Interviewer: The target is the transcriptional regulator MraZ from Alphaproteobacteria.

Target sequence: MHNMGIFISTYINKLDDKNRLSVPAPFRSIIEAEGSMTIYGYCSFINNAIEVCTEKRMRELQGYIEDLDIFSLERDALETAILGGAELLNIDSKGRIVLPERLIKFGNIKNEAAFVGKGKTFEIWSIEEFPEHSKKSRDYAISKKITLKQKRGGE

Starting binder: SLLEALKSIARELKGYDSAPPEERLESLRREKSIYREALERLEEILARGEGLSEEERRIAEILVTFFRKMIPFIERLEAENQ

Computed backbone of the complex, before any changes:
Amino acid sequence: MHNMGIFISTYINKLDDKNRLSVPAPFRSIIEAEGSMTIYGYCSFINNAIEVCTEKRMRELQGYIEDLDIFSLERDALETAILGGAELLNIDSKGRIVLPERLIKFGNIKNEAAFVGKGKTFEIWSIEEFPEHSKKSRDYAISKKITLKQKRGGE
Amino acid sequence: SLLEALKSIARELKGYDSAPPEERLESLRREKSIYREALERLEEILARGEGLSEEERRIAEILVTFFRKMIPFIERLEAENQ
Repeated sequence: MHNMGIFISTYINKLDDKNRLSVPAPFRSIIEAEGSMTIYGYCSFINNAIEVCTEKRMRELQGYIEDLDIFSLERDALETAILGGAELLNIDSKGRIVLPERLIKFGNIKNEAAFVGKGKTFEIWSIEEFPEHSKKSRDYAISKKITLKQKRGGE
Repeated sequence: SLLEALKSIARELKGYDSAPPEERLESLRREKSIYREALERLEEILARGEGLSEEERRIAEILVTFFRKMIPFIERLEAENQ
């Protein structure tokens, strides 16, 4: 049984000076297994973070919205939040995406970003604003005088 | 309709980062206008309270909060493209 592709775990990668960010290999494997390398990023409704979903997931969300009650404030509102704000993130041959400036500014992403699995989707966070990871990383780095670059692309 | 206007914005956002400031400003203004209209509709519906299930009310409140957050964010982007 290899069809339990869910986005889990947290990975830290650098945002380069051309706004490129490597998508972690485990996340790329899940995206590829769904049959399309197309992903969408949008402003998270809840968090100051970028929400990212696959094309398959986006179609599932659209289908869910269409199945909502025909008195459909909920449908209109969900379509507004998702379709109106989503941006296409192309994964290049090296497994990188270019983050649009708008999403970088919304998430306040600077030099490093955390990819945080949420099951059916993942989020991209500023490392300083990711609550639990930021605190643990800062406390650990202070105590050990190490850099986060040693964890690039890792588990 | 509101839905068609939102789909138009999604298409325009594909070229945003490479667009000149004038085109960026036009796109931002349209997006802000649509979010303001959606926010006003949601606030009016919540204020009247007519026929909303508990789940519908909760979703509407989340979206009101989201649009209230997005409008100042868009205004900041407008200022950057002046």

Designer: All the structures and changes in binding described here are predictions, not measurements.

Interviewer: What happens when the binder takes Leu3→Ile, Phe73→Asn and Arg76→Ser?

Designer: This step is expected to reduce affinity greatly relative to the start. No reliable complex emerges. The binder's Phe73 had rested against target Arg102, Lys105 and Phe106, while the other two residues only grazed the target, so losing the ring is a plausible cause.

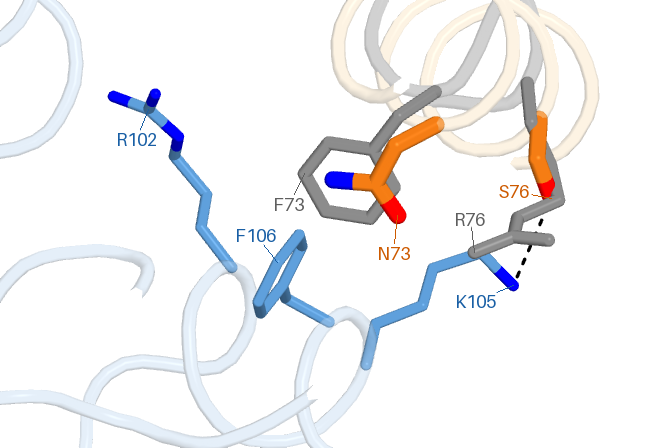
Phe73→Asn and Arg76→Ser, with old side chains gray, new ones orange, and target Arg102, Lys105 and Phe106 blue. Throughout, dashed lines are the polar contacts of just the one model drawn; the description keeps to bonds found in a majority of the models.

Interviewer: What about Asp17→Tyr, Ile45→Phe, Leu63→Ser and Phe67→Thr?

Designer: They are far inferior to the start by the score, and the binder cannot be placed with confidence. Originally, Asp17 hydrogen-bonds to the backbone of target Glu101, Ile45 meets target Leu73, and Leu63 meets target Ala77. Any of these contacts might be disrupted.

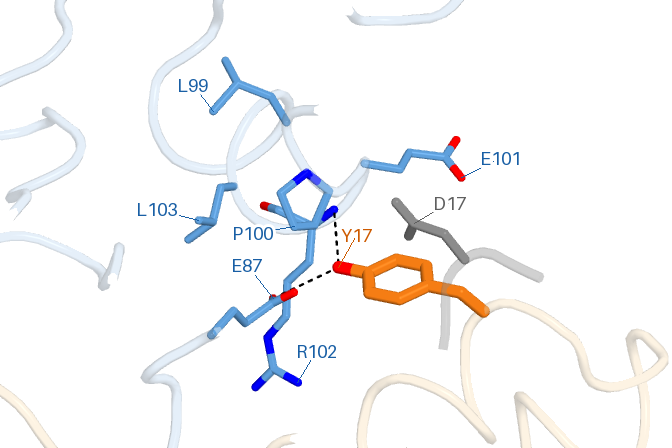
Asp17→Tyr near target Pro100, Glu101 and Arg102.

Interviewer: And Arg24→Gln, Glu31→Arg and Glu56→Asp?

Designer: The calculation strongly disfavors them, again without a dependable structure. Binder Arg24 and Glu31, on helix 2, had formed salt bridges with target Glu101 and Arg102, respectively. Neutralizing one charge and reversing the other probably spoils that pairing.

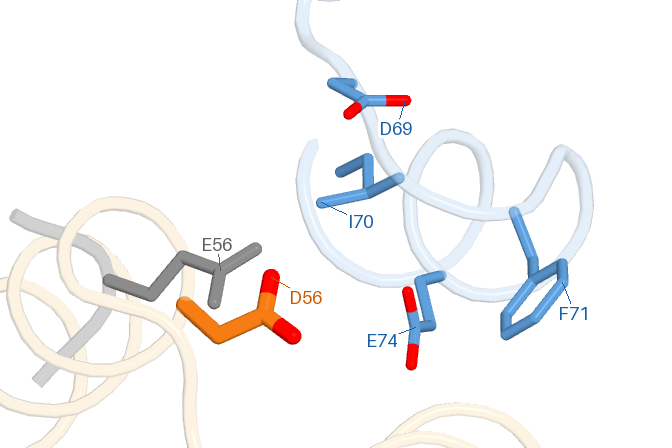
Glu56→Asp near target Asp69, Phe71 and Glu74.

Interviewer: How do Leu13→Glu, Leu52→Ala and Phe66→Leu fare?

Designer: They are expected to reduce affinity. The binder's Phe66 spans target Cys43, Phe45 and Ala81, whereas the smaller leucine reaches only Phe45. Glu13 also gives up a light touch on target Gly84 and Arg102, so reduced packing may be responsible.

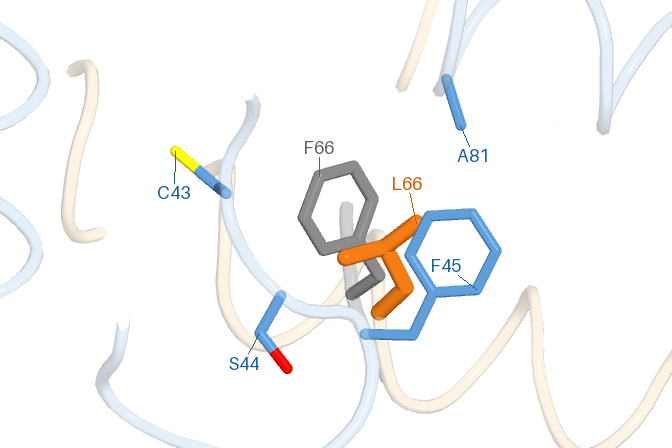
Phe66→Leu beside target Cys43, Phe45 and Ala81.

Interviewer: What comes of Asp17→Glu, Glu31→Phe and Phe66→Tyr?

Designer: By the score, this is inferior to the start, still the best design so far. Glu17 keeps the aspartate's contacts, but Phe31 cannot form the salt bridge to target Arg102. The binder shifts, its Phe73 leaves that arginine, and Tyr66 trades target Ala81 for Ser44.

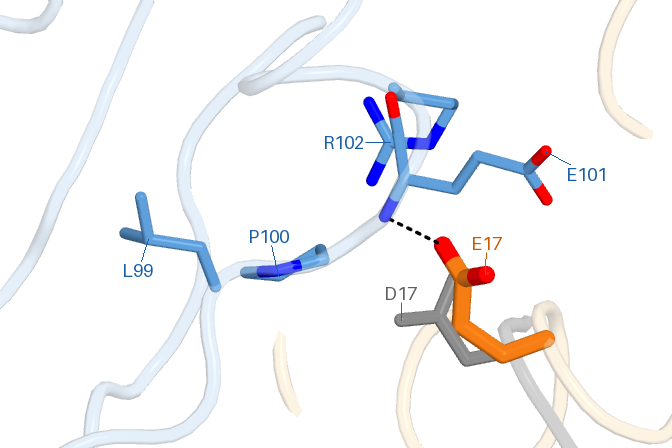
Asp17→Glu beside target Pro100 and Glu101.

Interviewer: What about Thr65→Ser, Phe66→Tyr and Lys69→Leu?

Designer: These are expected to enhance affinity, and all are carried forward. The binder repositions, and on helix 3 Ser65 hydrogen-bonds to the backbone of target Phe45, as does the backbone of Tyr66. Leu69 keeps lysine's contact with target Phe106 and adds Ile46 and Asn47. A closer fit to this partly hydrophobic loop seems to help, though no single substitution can take the credit.

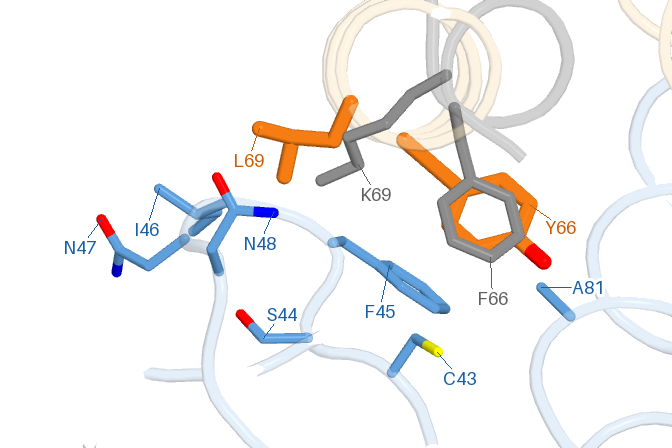
Lys69→Leu and Phe66→Tyr with target Phe45, Ile46, Asn47 and Ala81.

Interviewer: And Ser65→Lys alone?

Designer: It is far inferior by the score to the best design so far. Lysine only brushes target Phe45, and the hydrogen bonds from binder positions 65 and 66 disappear. Binder Leu69 also leaves target Ile46 and Asn47. A long, charged side chain apparently prevents a close approach to the loop.

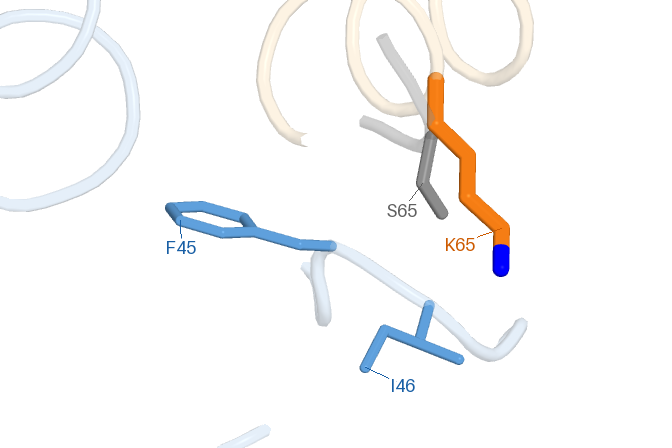
Ser65→Lys beside target Phe45 and Ile46.

Interviewer: What does Leu6→Thr do?

Designer: It is expected to reduce affinity sharply. Leu6, on helix 1, lies against target Asp76 and Ala77, while threonine rests only on Thr80. The binder moves, and its Leu2 and Leu3 lose target Leu73. Leucine's nonpolar reach probably helps seat this helix.

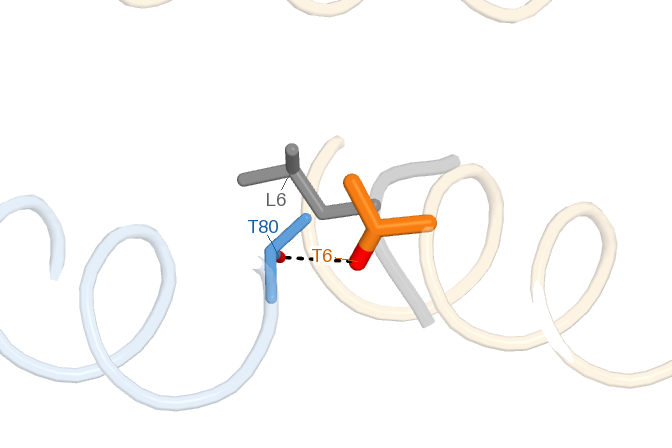
Leu6→Thr near target Thr80, with the old binder overlaid on the new pose.

Interviewer: How about Lys7→Arg, Glu31→Asn and Leu69→Arg?

Designer: This step is heavily disfavored by the calculation. Arg7 gains a salt bridge to target Asp76, and Arg69 hydrogen-bonds to the target loop's backbone. However, the binder shifts, position 69 loses target Phe106, and position 31 loses its salt bridge to target Arg102. The new polar contacts seemingly cannot compensate.

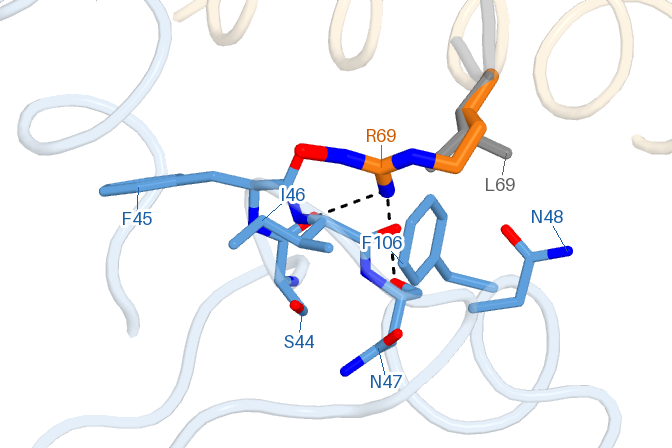
Leu69→Arg with target Ser44, Phe45, Asn47 and Phe106.

Interviewer: And Leu13→Trp?

Designer: The calculation favors it, and it joins the best design so far. Leucine hardly reaches target Gly84, Gly85 and Arg102, whereas tryptophan settles against them. Glycines lack side chains, so they likely leave a surface that a broad, flat ring can cover.

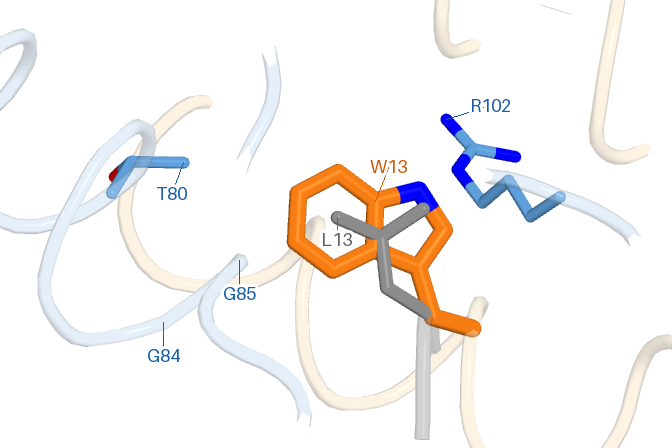
Leu13→Trp with target Thr80, Gly84, Gly85 and Arg102.

Interviewer: What follows from Leu3→Ser, Ala5→Gly and Met70→Gln?

Designer: Predicted affinity is essentially unchanged, so this variant is set aside. Ser3 exchanges packing against target Ser72, Leu73 and Asp76 for a hydrogen bond to Asp76. Gln70 loosens methionine's contact with target Cys43 and Phe106, and position 5 has no stable contact either way.

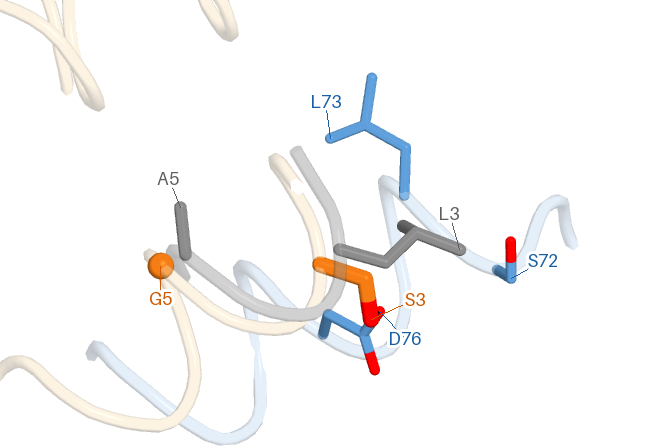
Leu3→Ser and Ala5→Gly with target Ser72, Leu73 and Asp76.

Interviewer: What if Leu3→Ser and Met70→Gln come with Ala60→Lys and Ile62→Leu?

Designer: That combination is superior by the score, and all four are kept. Lys60 forms a salt bridge with target Glu74, where alanine had a backbone hydrogen bond. Leu62 retains target Phe45 and adds Ile46. Ser3 and Gln70 behave as in the previous step, suggesting that the gain comes from position 60, 62 or both, although Ala5→Gly is also absent.

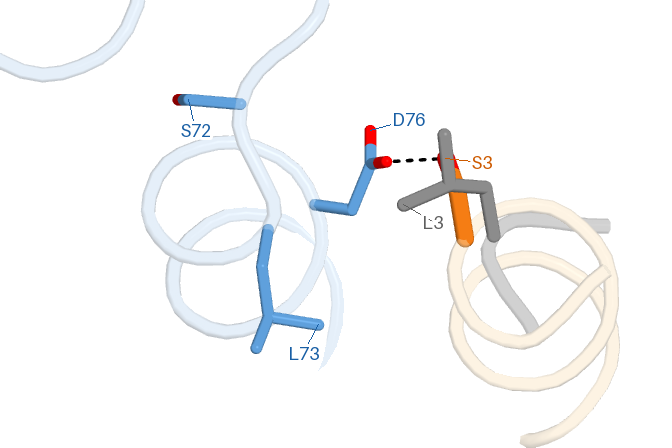
Leu3→Ser with target Ser72, Leu73 and Asp76.

Interviewer: How do Ile9→Ala, Phe67→His and Glu80→Thr compare?

Designer: They are expected to reduce affinity substantially against the best design so far. Ala9 no longer reaches target Thr80, His67 loses a faint contact with target Ala77, and replacing binder Glu80 removes a salt bridge to target Lys105. The binder's Trp13 also loses target Thr80 and Gly84.

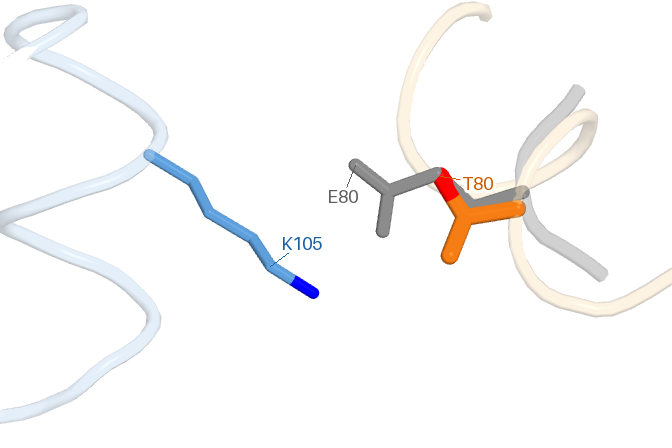
Glu80→Thr beside target Lys105.

Interviewer: And Trp13→Tyr, Leu69→Lys and Arg76→Glu?

Designer: The calculation strongly disfavors them. The smaller Tyr13 ring misses target Thr80 and Gly84. Lys69 hydrogen-bonds to target Asn48 but gives up Phe106, and Glu76 loses arginine's hydrogen bond to the backbone of target Lys105. Each loss could contribute.

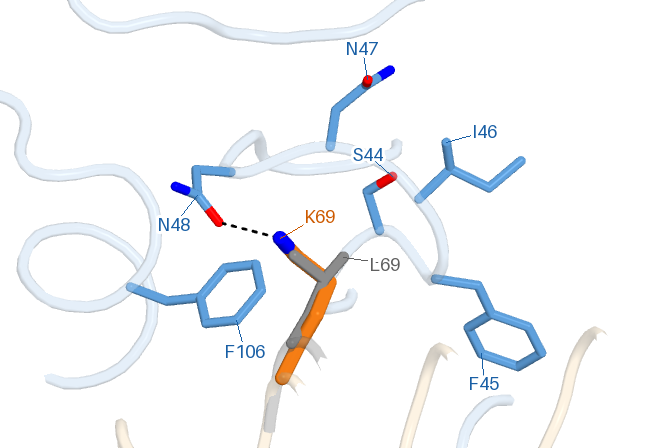
Leu69→Lys with target Phe45, Ile46, Asn48 and Phe106.

Interviewer: What about Leu63→His, Phe73→Met, Arg76→Thr and Leu77→His?

Designer: The result is far inferior by the score, with no trustworthy placement of the binder. Its Leu63 had nestled against target Glu74, Ala77 and Leu78, and its Phe73 against Arg102, Lys105 and Phe106. Altering both patches may unseat helix 3.

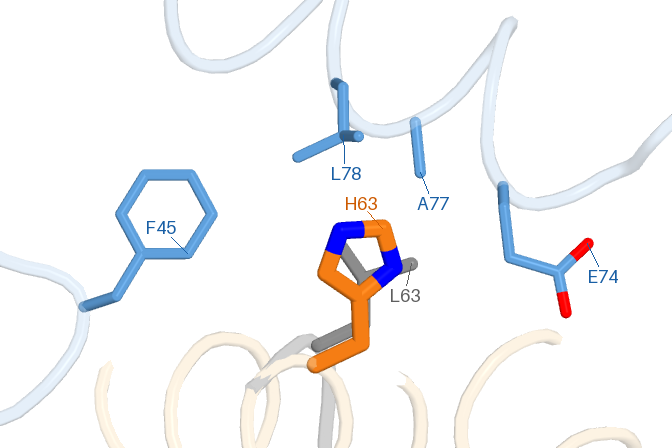
Leu63→His near target Glu74, Ala77 and Leu78, with the variant overlaid on the earlier design's pose.

Interviewer: What happens with Trp13→Glu, Arg41→Val and Leu62→Met?

Designer: They are expected to reduce affinity. Glu13 gains a salt bridge to target Arg102 but uncovers Thr80, Gly84 and Gly85. Val41 engages target Leu73 more fully, while Met62 loses target Ile46. The lost packing appears to outweigh the gains.

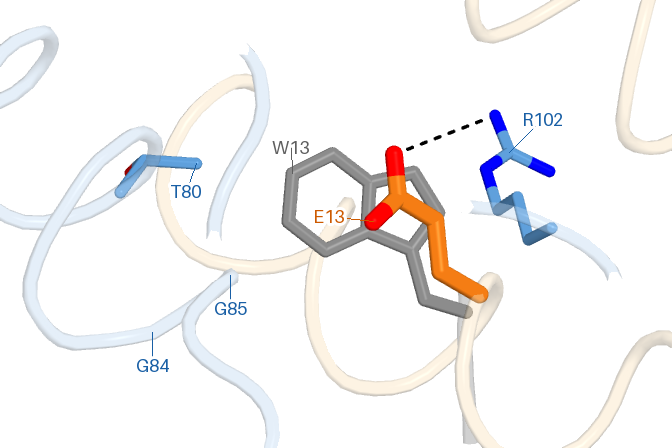
Trp13→Glu with target Thr80, Gly84, Gly85 and Arg102.

Interviewer: And Lys60→Arg?

Designer: It is about level by the score, so Lys60 stays. Both side chains lie against target Glu74 and form a salt bridge with it, suggesting that either positive residue serves.

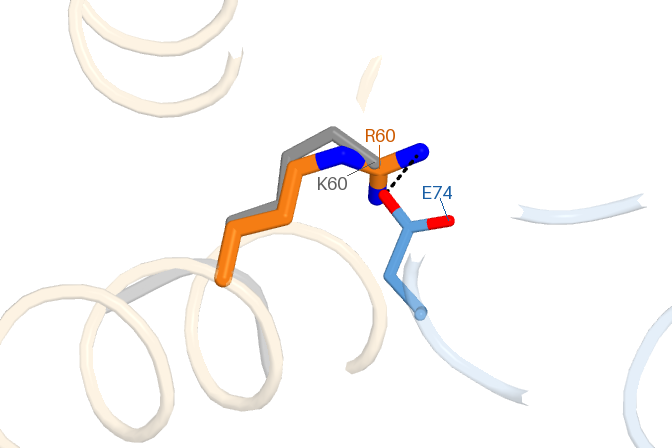
Lys60→Arg beside target Glu74.

Interviewer: How about Ser3→Lys, Phe67→Asp, Leu69→Tyr and Phe73→Lys?

Designer: They are strongly disfavored by the calculation, and the complex is too uncertain to read contacts from. Binder Ser3 had bonded to target Asp76, and Leu69 and Phe73 had both touched target Phe106. Replacing phenylalanines with charged residues may disrupt the interface or the binder's own fold.

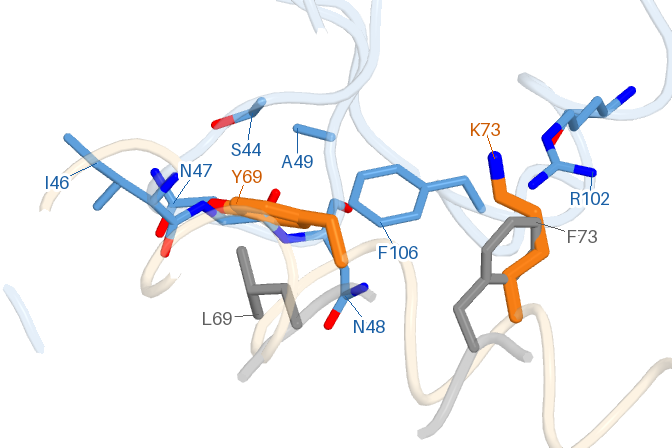
Leu69→Tyr and Phe73→Lys near target Asn47, Arg102 and Phe106, with the variant overlaid on the earlier design's pose.

Interviewer: What comes of Leu2→Ala, Leu6→Ile, Tyr66→Arg and Leu69→Tyr?

Designer: This step is expected to reduce affinity greatly. The binder shifts, and positions 2 and 6 lose their hold on the target helix around Leu73. Arg66 hydrogen-bonds to the backbone of target Cys43 and Ser44 but leaves Ala81, while Tyr69 trades target Phe45, Ile46 and Asn47 for Asn48.

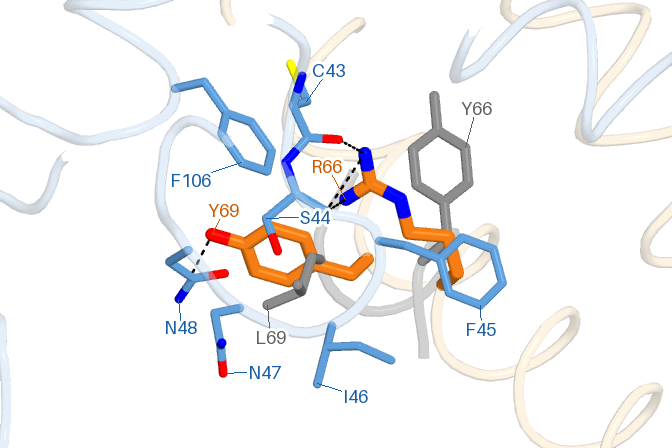
Tyr66→Arg and Leu69→Tyr with target Cys43, Ser44, Phe45, Asn48 and Phe106.

Interviewer: Which design is best overall?

Designer: The one carrying Leu3→Ser, Leu13→Trp, Ala60→Lys, Ile62→Leu, Thr65→Ser, Phe66→Tyr, Lys69→Leu and Met70→Gln. It is far superior to the start by the score, and its interface is confidently predicted.

Final sequence: SLSEALKSIAREWKGYDSAPPEERLESLRREKSIYREALERLEEILARGEGLSEEERRIKELLVSYFRLQIPFIERLEAENQ

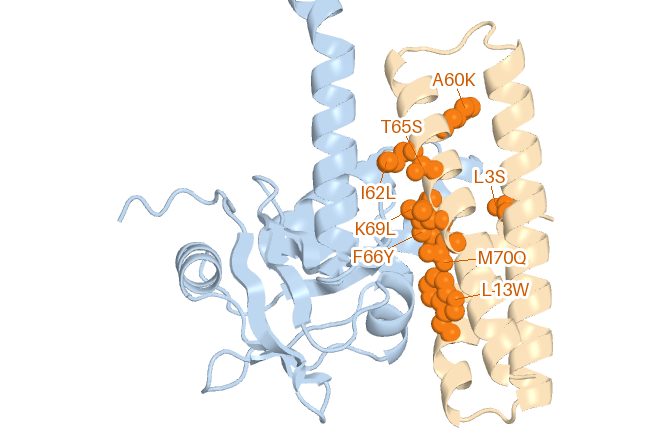
The final complex, with the target pale blue, the binder pale orange, and side chains that differ from the start as orange spheres.

Interviewer: What does this target want from a binder?

Designer: Judging by single substitutions, the predictions favor leucine at binder position 6 against target Asp76 and Ala77, tryptophan at 13 over target Gly84 and Gly85, and a small hydrogen-bonding serine at 65 beside target Phe45. Lysine and arginine do about equally well at 60, opposite target Glu74.

Grouped substitutions give less certain guidance. They favor a largely hydrophobic face on binder helix 3: Leu62, Tyr66 and Leu69 along the target's Phe45 loop, Leu63 against target Ala77 and Leu78, and Phe73 against target Phe106. Around that face, they favor keeping binder Ile9 on target Thr80, and binder Glu31 and Glu80 paired with target Arg102 and Lys105.

The predictions argue against threonine at binder position 6, lysine at 65, and charged residues at 13, 66, 69 or 73. New hydrogen bonds or salt bridges at 13, 66 and 69 do not rescue variants that give up packing.